# Fitting an antibody to a charged surface of a rolling circle replication protein

A helical surface where arginine and lysine mingle with glutamate and serine poses a chemical problem: a binder must accommodate both kinds of charge and replace the hydrogen bonds these groups make with water. The target here is a rolling circle replication protein from Bacillota, and the binder is an antibody Fv.

Target: MSKYKRKLNIKWLATTKLGIEELAKNTNFGLTSSDFRLMFYLLSKIDEDNQATIPKQTEISDEINISVRKISEGLSRLKQAKIIIKSEEAKTYFINPSFFYTGGAQVLEDKQKYFDEHCEDKPESYTPTADEAELKRQFGDLP

Starting binder: VH: QVQLVQSGAEVKKPGASVKVSCKASGYTFTNGSIVWVRQAPGQGLEWMGDLIIGVNETFYSENFKGRVTMTRDTSTSTVYMELSSLRSEDTAVYYCARNNLPLIAIDHWGQGTLVTVSS VL: DIQMTQSPSSLSASVGDRVTITCQASQDVSNDLSWYQQKPGKAPKLLIYYADRLADGVPSRFSGSGSGQDYTLTISSLQPEDFATYYCLQLGYLSWTFGQGTKLEIK

The predicted pose of the binder on its target:
Amino acid sequence: MSKYKRKLNIKWLATTKLGIEELAKNTNFGLTSSDFRLMFYLLSKIDEDNQATIPKQTEISDEINISVRKISEGLSRLKQAKIIIKSEEAKTYFINPSFFYTGGAQVLEDKQKYFDEHCEDKPESYTPTADEAELKRQFGDLP
Amino acid sequence: QVQLVQSGAEVKKPGASVKVSCKASGYTFTNGSIVWVRQAPGQGLEWMGDLIIGVNETFYSENFKGRVTMTRDTSTSTVYMELSSLRSEDTAVYYCARNNLPLIAIDHWGQGTLVTVSS
Amino acid sequence: DIQMTQSPSSLSASVGDRVTITCQASQDVSNDLSWYQQKPGKAPKLLIYYADRLADGVPSRFSGSGSGQDYTLTISSLQPEDFATYYCLQLGYLSWTFGQGTKLEIK
Repeated sequence: MSKYKRKLNIKWLATTKLGIEELAKNTNFGLTSSDFRLMFYLLSKIDEDNQATIPKQTEISDEINISVRKISEGLSRLKQAKIIIKSEEAKTYFINPSFFYTGGAQVLEDKQKYFDEHCEDKPESYTPTADEAELKRQFGDLP
Repeated sequence: QVQLVQSGAEVKKPGASVKVSCKASGYTFTNGSIVWVRQAPGQGLEWMGDLIIGVNETFYSENFKGRVTMTRDTSTSTVYMELSSLRSEDTAVYYCARNNLPLIAIDHWGQGTLVTVSS
Repeated sequence: DIQMTQSPSSLSASVGDRVTITCQASQDVSNDLSWYQQKPGKAPKLLIYYADRLADGVPSRFSGSGSGQDYTLTISSLQPEDFATYYCLQLGYLSWTFGQGTKLEIK
């Protein structure tokens, strides 16, 4: 990681334009509007390993006004859509780096490989086959 | 092709329990949920509960809460429904069915299991 | 629990007739509503999902409409094979509720 860090005390995550376009179309995912709200909730908990640890579902329900049933069904739809997978850690989900990721671009391929290897089905690839020029265009010089 | 195959008919006495199995094939078992619906002779359909396979969460009808337990075995792609403290009014055909979560609908049904409760 | 009131409870119609069956929910179910056909001795079959979307393999004479609390199943031109009992299901809440069913008899 570069010696220089951002001056702002704001935490960030990255996304891909291709991933966002596919999510907006929702052609192949079958997601509901509450699923997108649940997805943003998970993203608010994302850590450096692309994992989100969430509280019990009744607490999520109180925080974002989505019923426990819709949270449970939504987590299952997000898994089926290959946006998340269940991690070995309790109440923890790994988020597909093709859509949202933390860390520098150099670790993106490793995170994507981990996700793909742990999916129950082979996912359709939304990972940009980003060459270095495309990554530089989107994110500037890679760390 | 999606298939849900249920265990065979059962005859039980009041106060006993019954455990019906439902073996799924033809799709990724952890996608979607398995729903249990019963139908007494000459009556309509009654939702008993469902199990969301991929996250292992259950929801039970209040009419059966305390008497019904739904479990899964991912190694055999099988769901079980156990109904305890049986009464004569529990005589019904019991269906397992798949809720297709993206469609928000029950899109495939098992063949049904007749449970007869008589003295 | 959400109550689902299905109307009529039964009806008789002739081949070629247009048939409508309604479901009224006690609360807004936000199109989380599906329609099923059941023939005697058989498991139910999905016809319509998400209020107005036709399930795969279902004839186009079947259609669904409605929103909020009021939903309708329409058969535009009744066929002899449409003799069955029809159910709506709301699945938008913690507990799910079937309508009581509509028995369709063909003259």

All structures are models, and computation, not measurement, decides whether an edit strengthens, weakens or maintains binding. Each mutant is made from, and compared with, the best design so far, called the template. Residues are numbered sequentially along each chain, not by an antibody scheme.

## Light Gly92 to Ala

Q: What does adding a methyl group in CDR-L3 do?

A: The edit is predicted to be harmless. Glycine only grazes target Lys70, and alanine does no more. With no clear gain, the template keeps glycine.

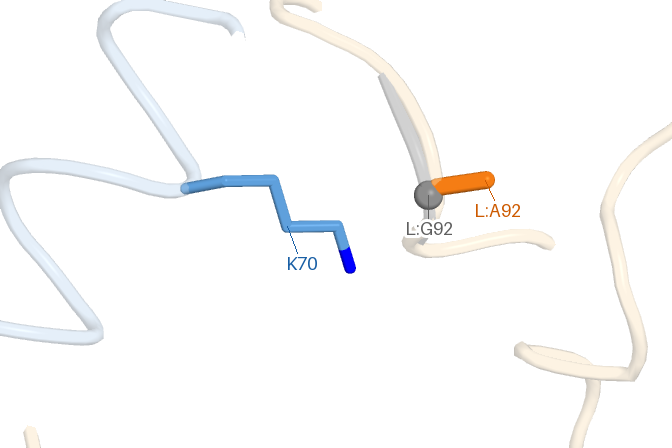
Light Gly92 to Ala near target Lys70, with the old binder laid onto the new pose (old side chain gray, new orange, target residues blue). These views use one predicted model apiece and draw its polar contacts as dashes; the text follows the consensus of the predictions, so the two can differ.

## Heavy Asn31 to Lys

Q: How does a positive charge fare here in CDR-H1?

A: It is predicted to be very harmful. Asparagine rests against target Gln80, whereas the mutant cannot be placed reliably on the target. Lysine's length or charge may suit this base-rich surface poorly. Asparagine stays.

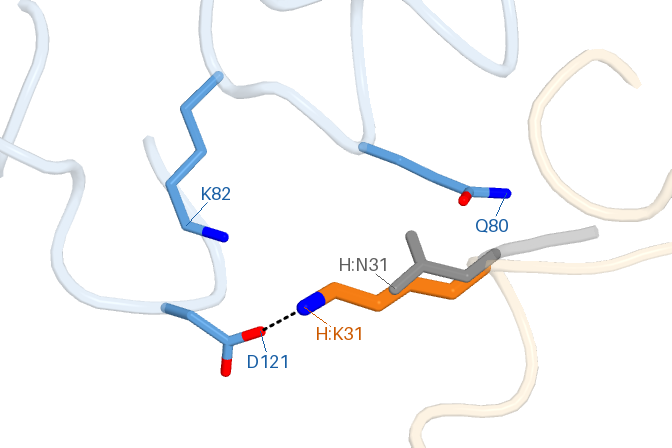
Heavy Asn31 to Lys, with target Gln80, Lys82 and Asp121.

## Light Asp32 to Glu

Q: What follows from lengthening this CDR-L1 acid?

A: The longer side chain is predicted to be helpful. Both acids form a salt bridge with target Lys70, so glutamate's extra methylene may simply let the charges meet with less strain. Light Glu32 enters the template.

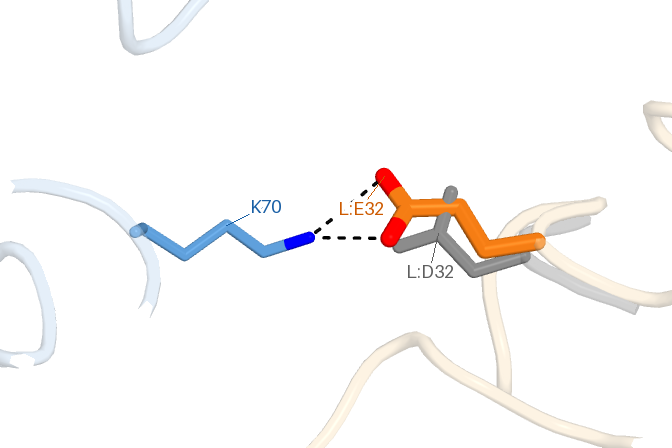
Light Asp32 to Glu, with target Lys70.

## Heavy Asn31 to Leu

Q: What if this amide becomes a hydrocarbon of similar size?

A: Leucine is predicted to be harmful, and is dropped. It keeps the contact with target Gln80, adds a backbone hydrogen bond to it, and reaches target Lys79 and Glu120. The added contacts do not explain the loss, though both replacements tried here suggest a preference for a compact polar residue.

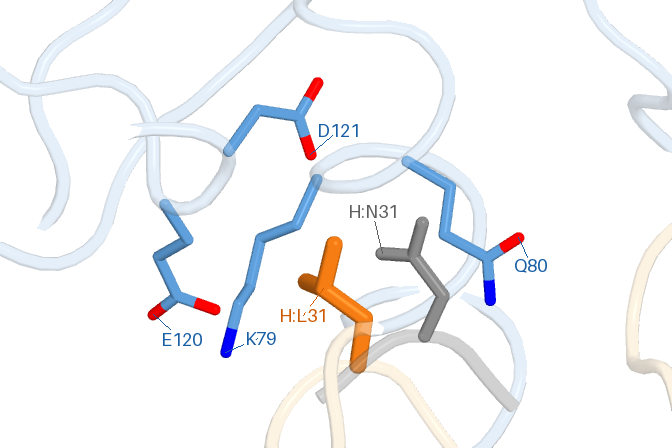
Heavy Asn31 to Leu, with target Lys79, Gln80, Glu120 and Asp121.

## Heavy Pro102 to Tyr

Q: How does an aromatic ring compare with proline in CDR-H3?

A: This mutant is predicted to be harmful. Tyrosine retains proline's contacts with target Gly30 and Gln80 and gains a hydrogen bond to Gln80, but the binder shifts. Extra bulk or lost loop rigidity may outweigh the new bond. Proline remains.

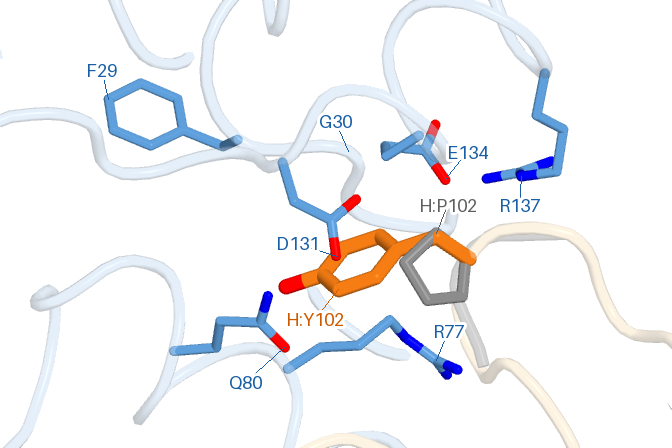
Heavy Pro102 to Tyr near target Phe29, Gly30, Arg77 and Gln80, with the old binder laid onto the new pose.

## Heavy Ile52 to Pro

Q: What does proline do at this CDR-H2 position?

A: It is predicted to be very harmful, so isoleucine stays. Isoleucine lies against target Ser72 and Glu73, while the mutant finds no dependable binding arrangement. Proline may remove that packing and distort the backbone.

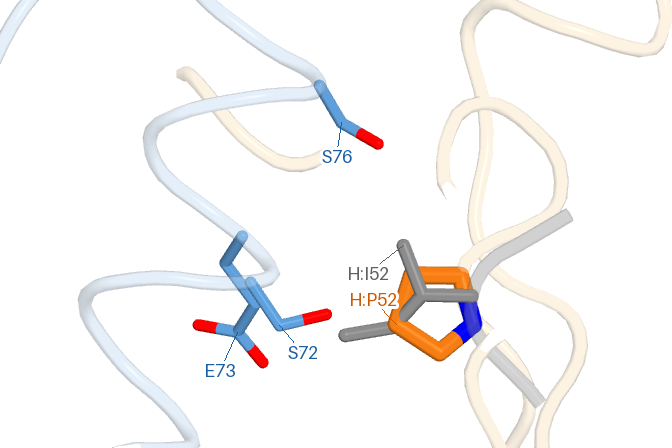
Heavy Ile52 to Pro, with target Ser72, Glu73 and Ser76.

## Heavy Thr30 to Ile and heavy Gly32 to Val

Q: What happens when CDR-H1 gains two branched hydrocarbons?

A: Together they are predicted to be very harmful. In the template, Thr30 lightly brushes target Ser76, and Gly32 brushes target Ser76 and Gln80. In the mutant the binder moves: Ile30 meets target Glu120, and Val32 has no lasting target contact. The loop may need glycine's small size, but neither edit is tested alone. Both are discarded.

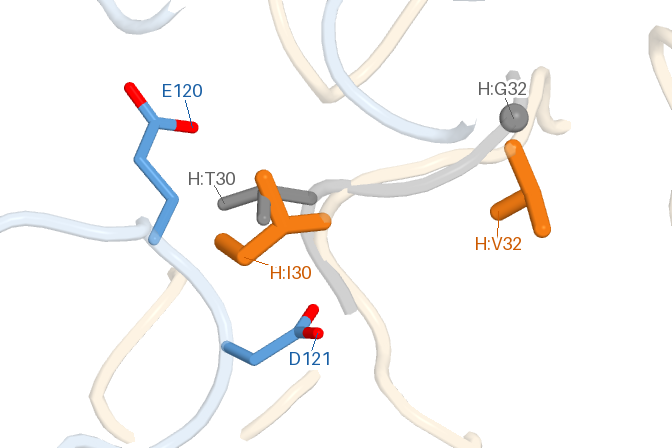
Heavy Thr30 to Ile and heavy Gly32 to Val, with target Glu120 and Asp121.

## Heavy Phe59 to Tyr

Q: What comes of adding a hydroxyl to this CDR-H2 ring?

A: The addition is predicted to be harmful. Phenylalanine covers target Val68, Arg69 and Ser72. Tyrosine hydrogen-bonds to Ser72 but leaves Val68. Light Tyr93 and Leu94 also lose their backbone hydrogen bonds to target Arg69. These losses may outweigh new packing between light Leu94 and that arginine, and the separation of heavy Asp50 from like-charged target Glu73. Phenylalanine is retained.

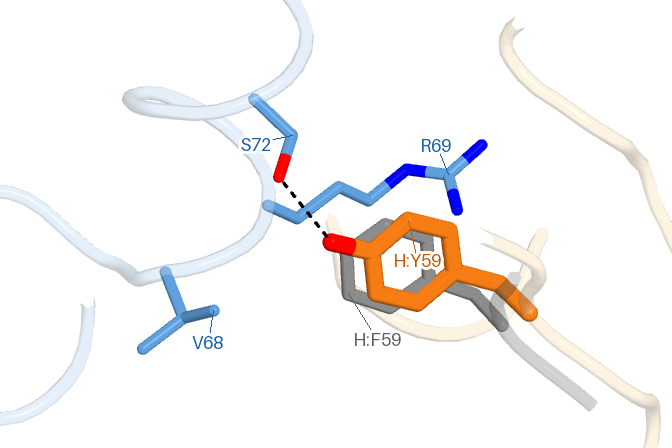
Heavy Phe59 to Tyr, with target Val68, Arg69 and Ser72.

## Heavy Ile52 to Asp

Q: How does an acid fare in place of this isoleucine?

A: Aspartate is predicted to be very harmful, and is not kept. It trades packing against target Ser72 and Glu73 for a hydrogen bond to target Ser76. The binder shifts, parting heavy Asp50 from target Glu73 but also breaking heavy Gly54's backbone bond to target Lys79 and heavy Val55's contact with target Ser72. Taken with the proline result, this suggests that isoleucine's nonpolar shape seats the loop.

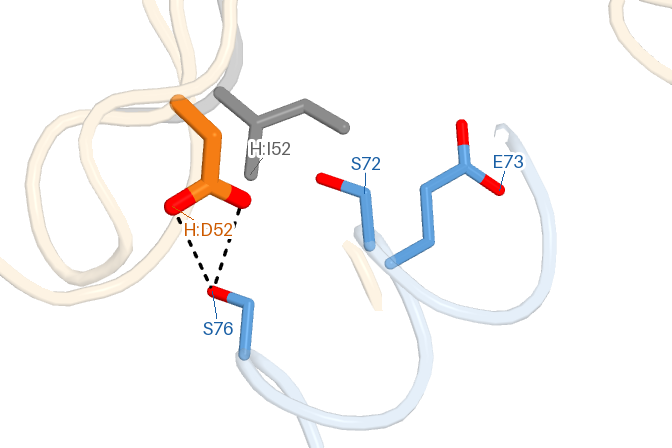
Heavy Ile52 to Asp, with target Ser72, Glu73 and Ser76.

## Light Trp96 to Phe

Q: What does a smaller aromatic ring do in CDR-L3?

A: Phenylalanine is predicted to be helpful, and joins the template. Either ring lies against target Arg69, but the binder settles differently. The smaller ring may allow a better fit, although the contacts alone do not show why.

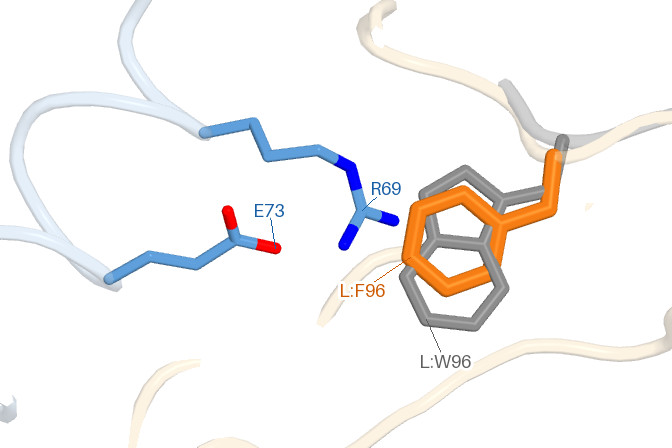
Light Trp96 to Phe near target Arg69 and Glu73, with the old binder laid onto the new pose.

## Heavy Glu57 to Gln

Q: What if this CDR-H2 acid becomes an amide?

A: The swap is predicted to be very harmful. Glutamate touches target Gln57 and Ser72, whereas the mutant's placement is uncertain. Since the shape hardly changes, negative charge or hydrogen-bond acceptance probably matters. The template is unchanged.

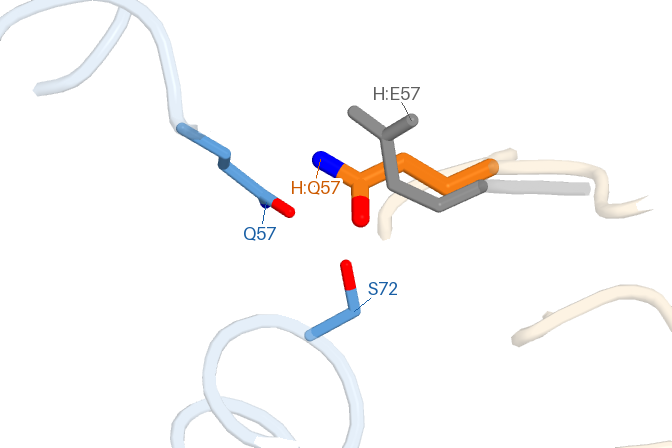
Heavy Glu57 to Gln near target Gln57 and Ser72, with the mutant laid onto the template's pose.

## Light Leu91 to Met

Q: How does a more flexible nonpolar chain fare in CDR-L3?

A: Methionine is predicted to be harmless. Like leucine, it makes only glancing contact with target Lys70, which may be why little changes. Leucine stays.

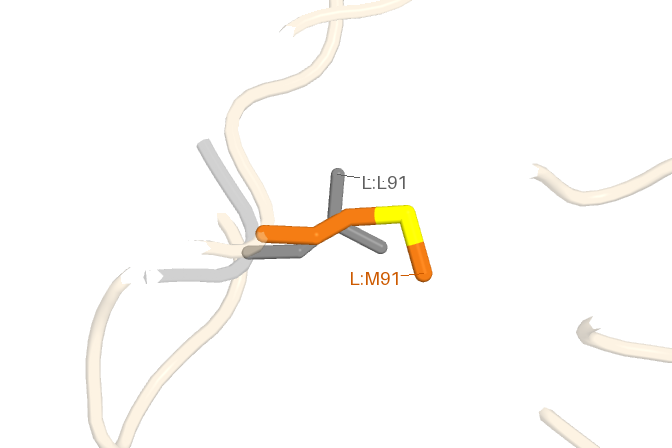
Light Leu91 to Met, with no target residue close enough to be drawn.

## Heavy Leu101 to Val and light Glu32 to Asp

Q: What follows from shortening both side chains?

A: The pair is predicted to be very harmful, and neither edit is kept. Heavy Leu101, in CDR-H3, lies against target Glu73 and Arg77, with a backbone hydrogen bond to the latter, while light Glu32 pairs with target Lys70. The mutant yields no trustworthy complex. Aspartate undoes an earlier gain but was tolerated in the starting design, so valine probably contributes to the damage.

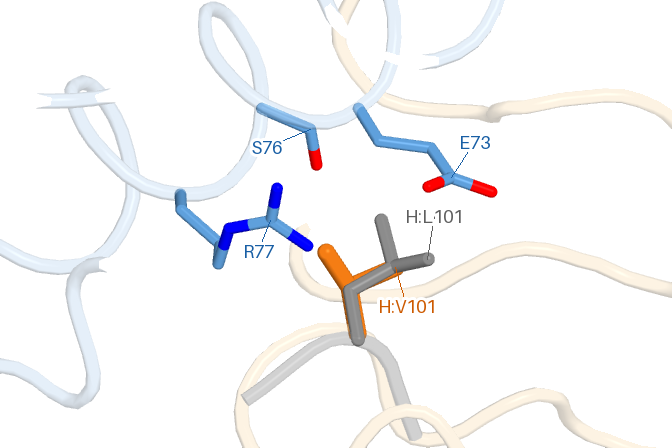
Heavy Leu101 to Val, with target Glu73, Ser76 and Arg77.

## Heavy Gly32 to His and heavy Phe59 to Leu

Q: What if CDR-H1 gains a ring while CDR-H2 loses one?

A: This combination is predicted to be very harmful. In the template, glycine skims target Ser76 and Gln80, and phenylalanine spans target Val68, Arg69 and Ser72. The mutant has no well-defined placement. Crowding by histidine, poorer coverage by leucine, or both could be responsible. The template stands.

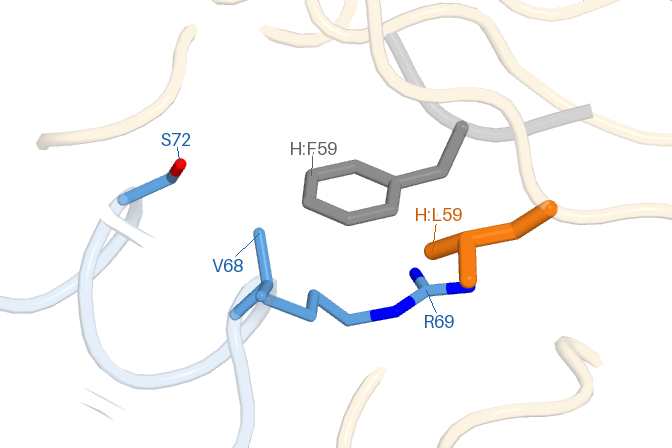
Heavy Phe59 to Leu, with target Val68, Arg69 and Ser72.

## Heavy Gly54 to Ser and heavy Glu57 to Asp

Q: What do a new hydroxyl and a shorter acid do in CDR-H2?

A: Jointly they are predicted to be helpful, and both are carried forward. Serine preserves glycine's backbone hydrogen bond to target Lys79, nestles against that lysine, and hydrogen-bonds to target Ser76. Aspartate keeps the negative charge and hydrogen-bonds to target Gln57 and Ser72, which glutamate merely touches. These bonds plausibly explain the gain, but neither edit can be credited alone.

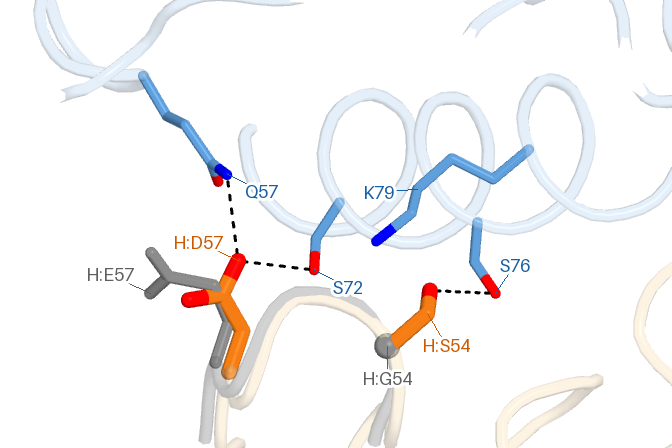
Heavy Gly54 to Ser and heavy Glu57 to Asp, with target Gln57, Ser72, Ser76 and Lys79.

## The resulting design

The best design combines light Asp32 to Glu, light Trp96 to Phe, heavy Gly54 to Ser and heavy Glu57 to Asp. It is predicted to bind far better than the start, and its interface is modelled with confidence.

Final binder: VH: QVQLVQSGAEVKKPGASVKVSCKASGYTFTNGSIVWVRQAPGQGLEWMGDLIISVNDTFYSENFKGRVTMTRDTSTSTVYMELSSLRSEDTAVYYCARNNLPLIAIDHWGQGTLVTVSS VL: DIQMTQSPSSLSASVGDRVTITCQASQDVSNELSWYQQKPGKAPKLLIYYADRLADGVPSRFSGSGSGQDYTLTISSLQPEDFATYYCLQLGYLSFTFGQGTKLEIK

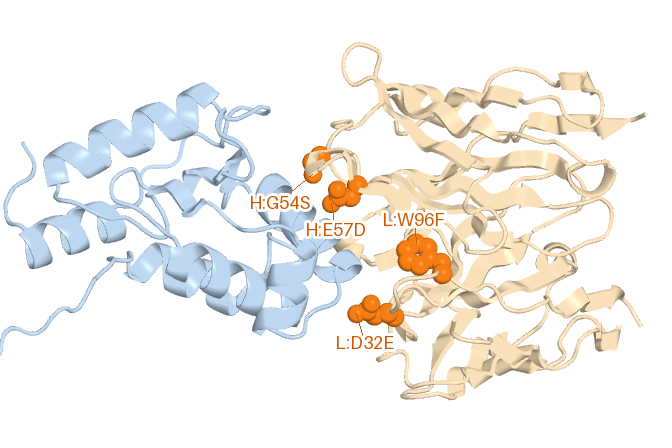
The whole final complex, with the target pale blue, the binder pale orange and side chains that differ from the start as orange spheres.

## What this target wants

On the light chain, the predictions favor glutamate at 32 to pair with target Lys70, and phenylalanine at 96 against target Arg69. That arginine is also held by heavy Asp50 and by backbone bonds from light Tyr93 and Leu94. Light 91 and 92 tolerate the modest edits tried.

On the heavy chain, they favor nonpolar packing from Ile52, Phe59, Pro102 and probably Leu101, along with a compact amide at 31 and an acid at 57, best as aspartate alongside Ser54. Heavy Thr28 and Thr30 add hydrogen bonds to target Asp121 and Glu120.

The predictions argue against neutralizing heavy 57, putting proline or an acid at heavy 52 and, less certainly, enlarging heavy Gly32. They also disfavor gaining a hydrogen bond at the expense of an existing fit, as tyrosine appears to do at heavy 59 and 102.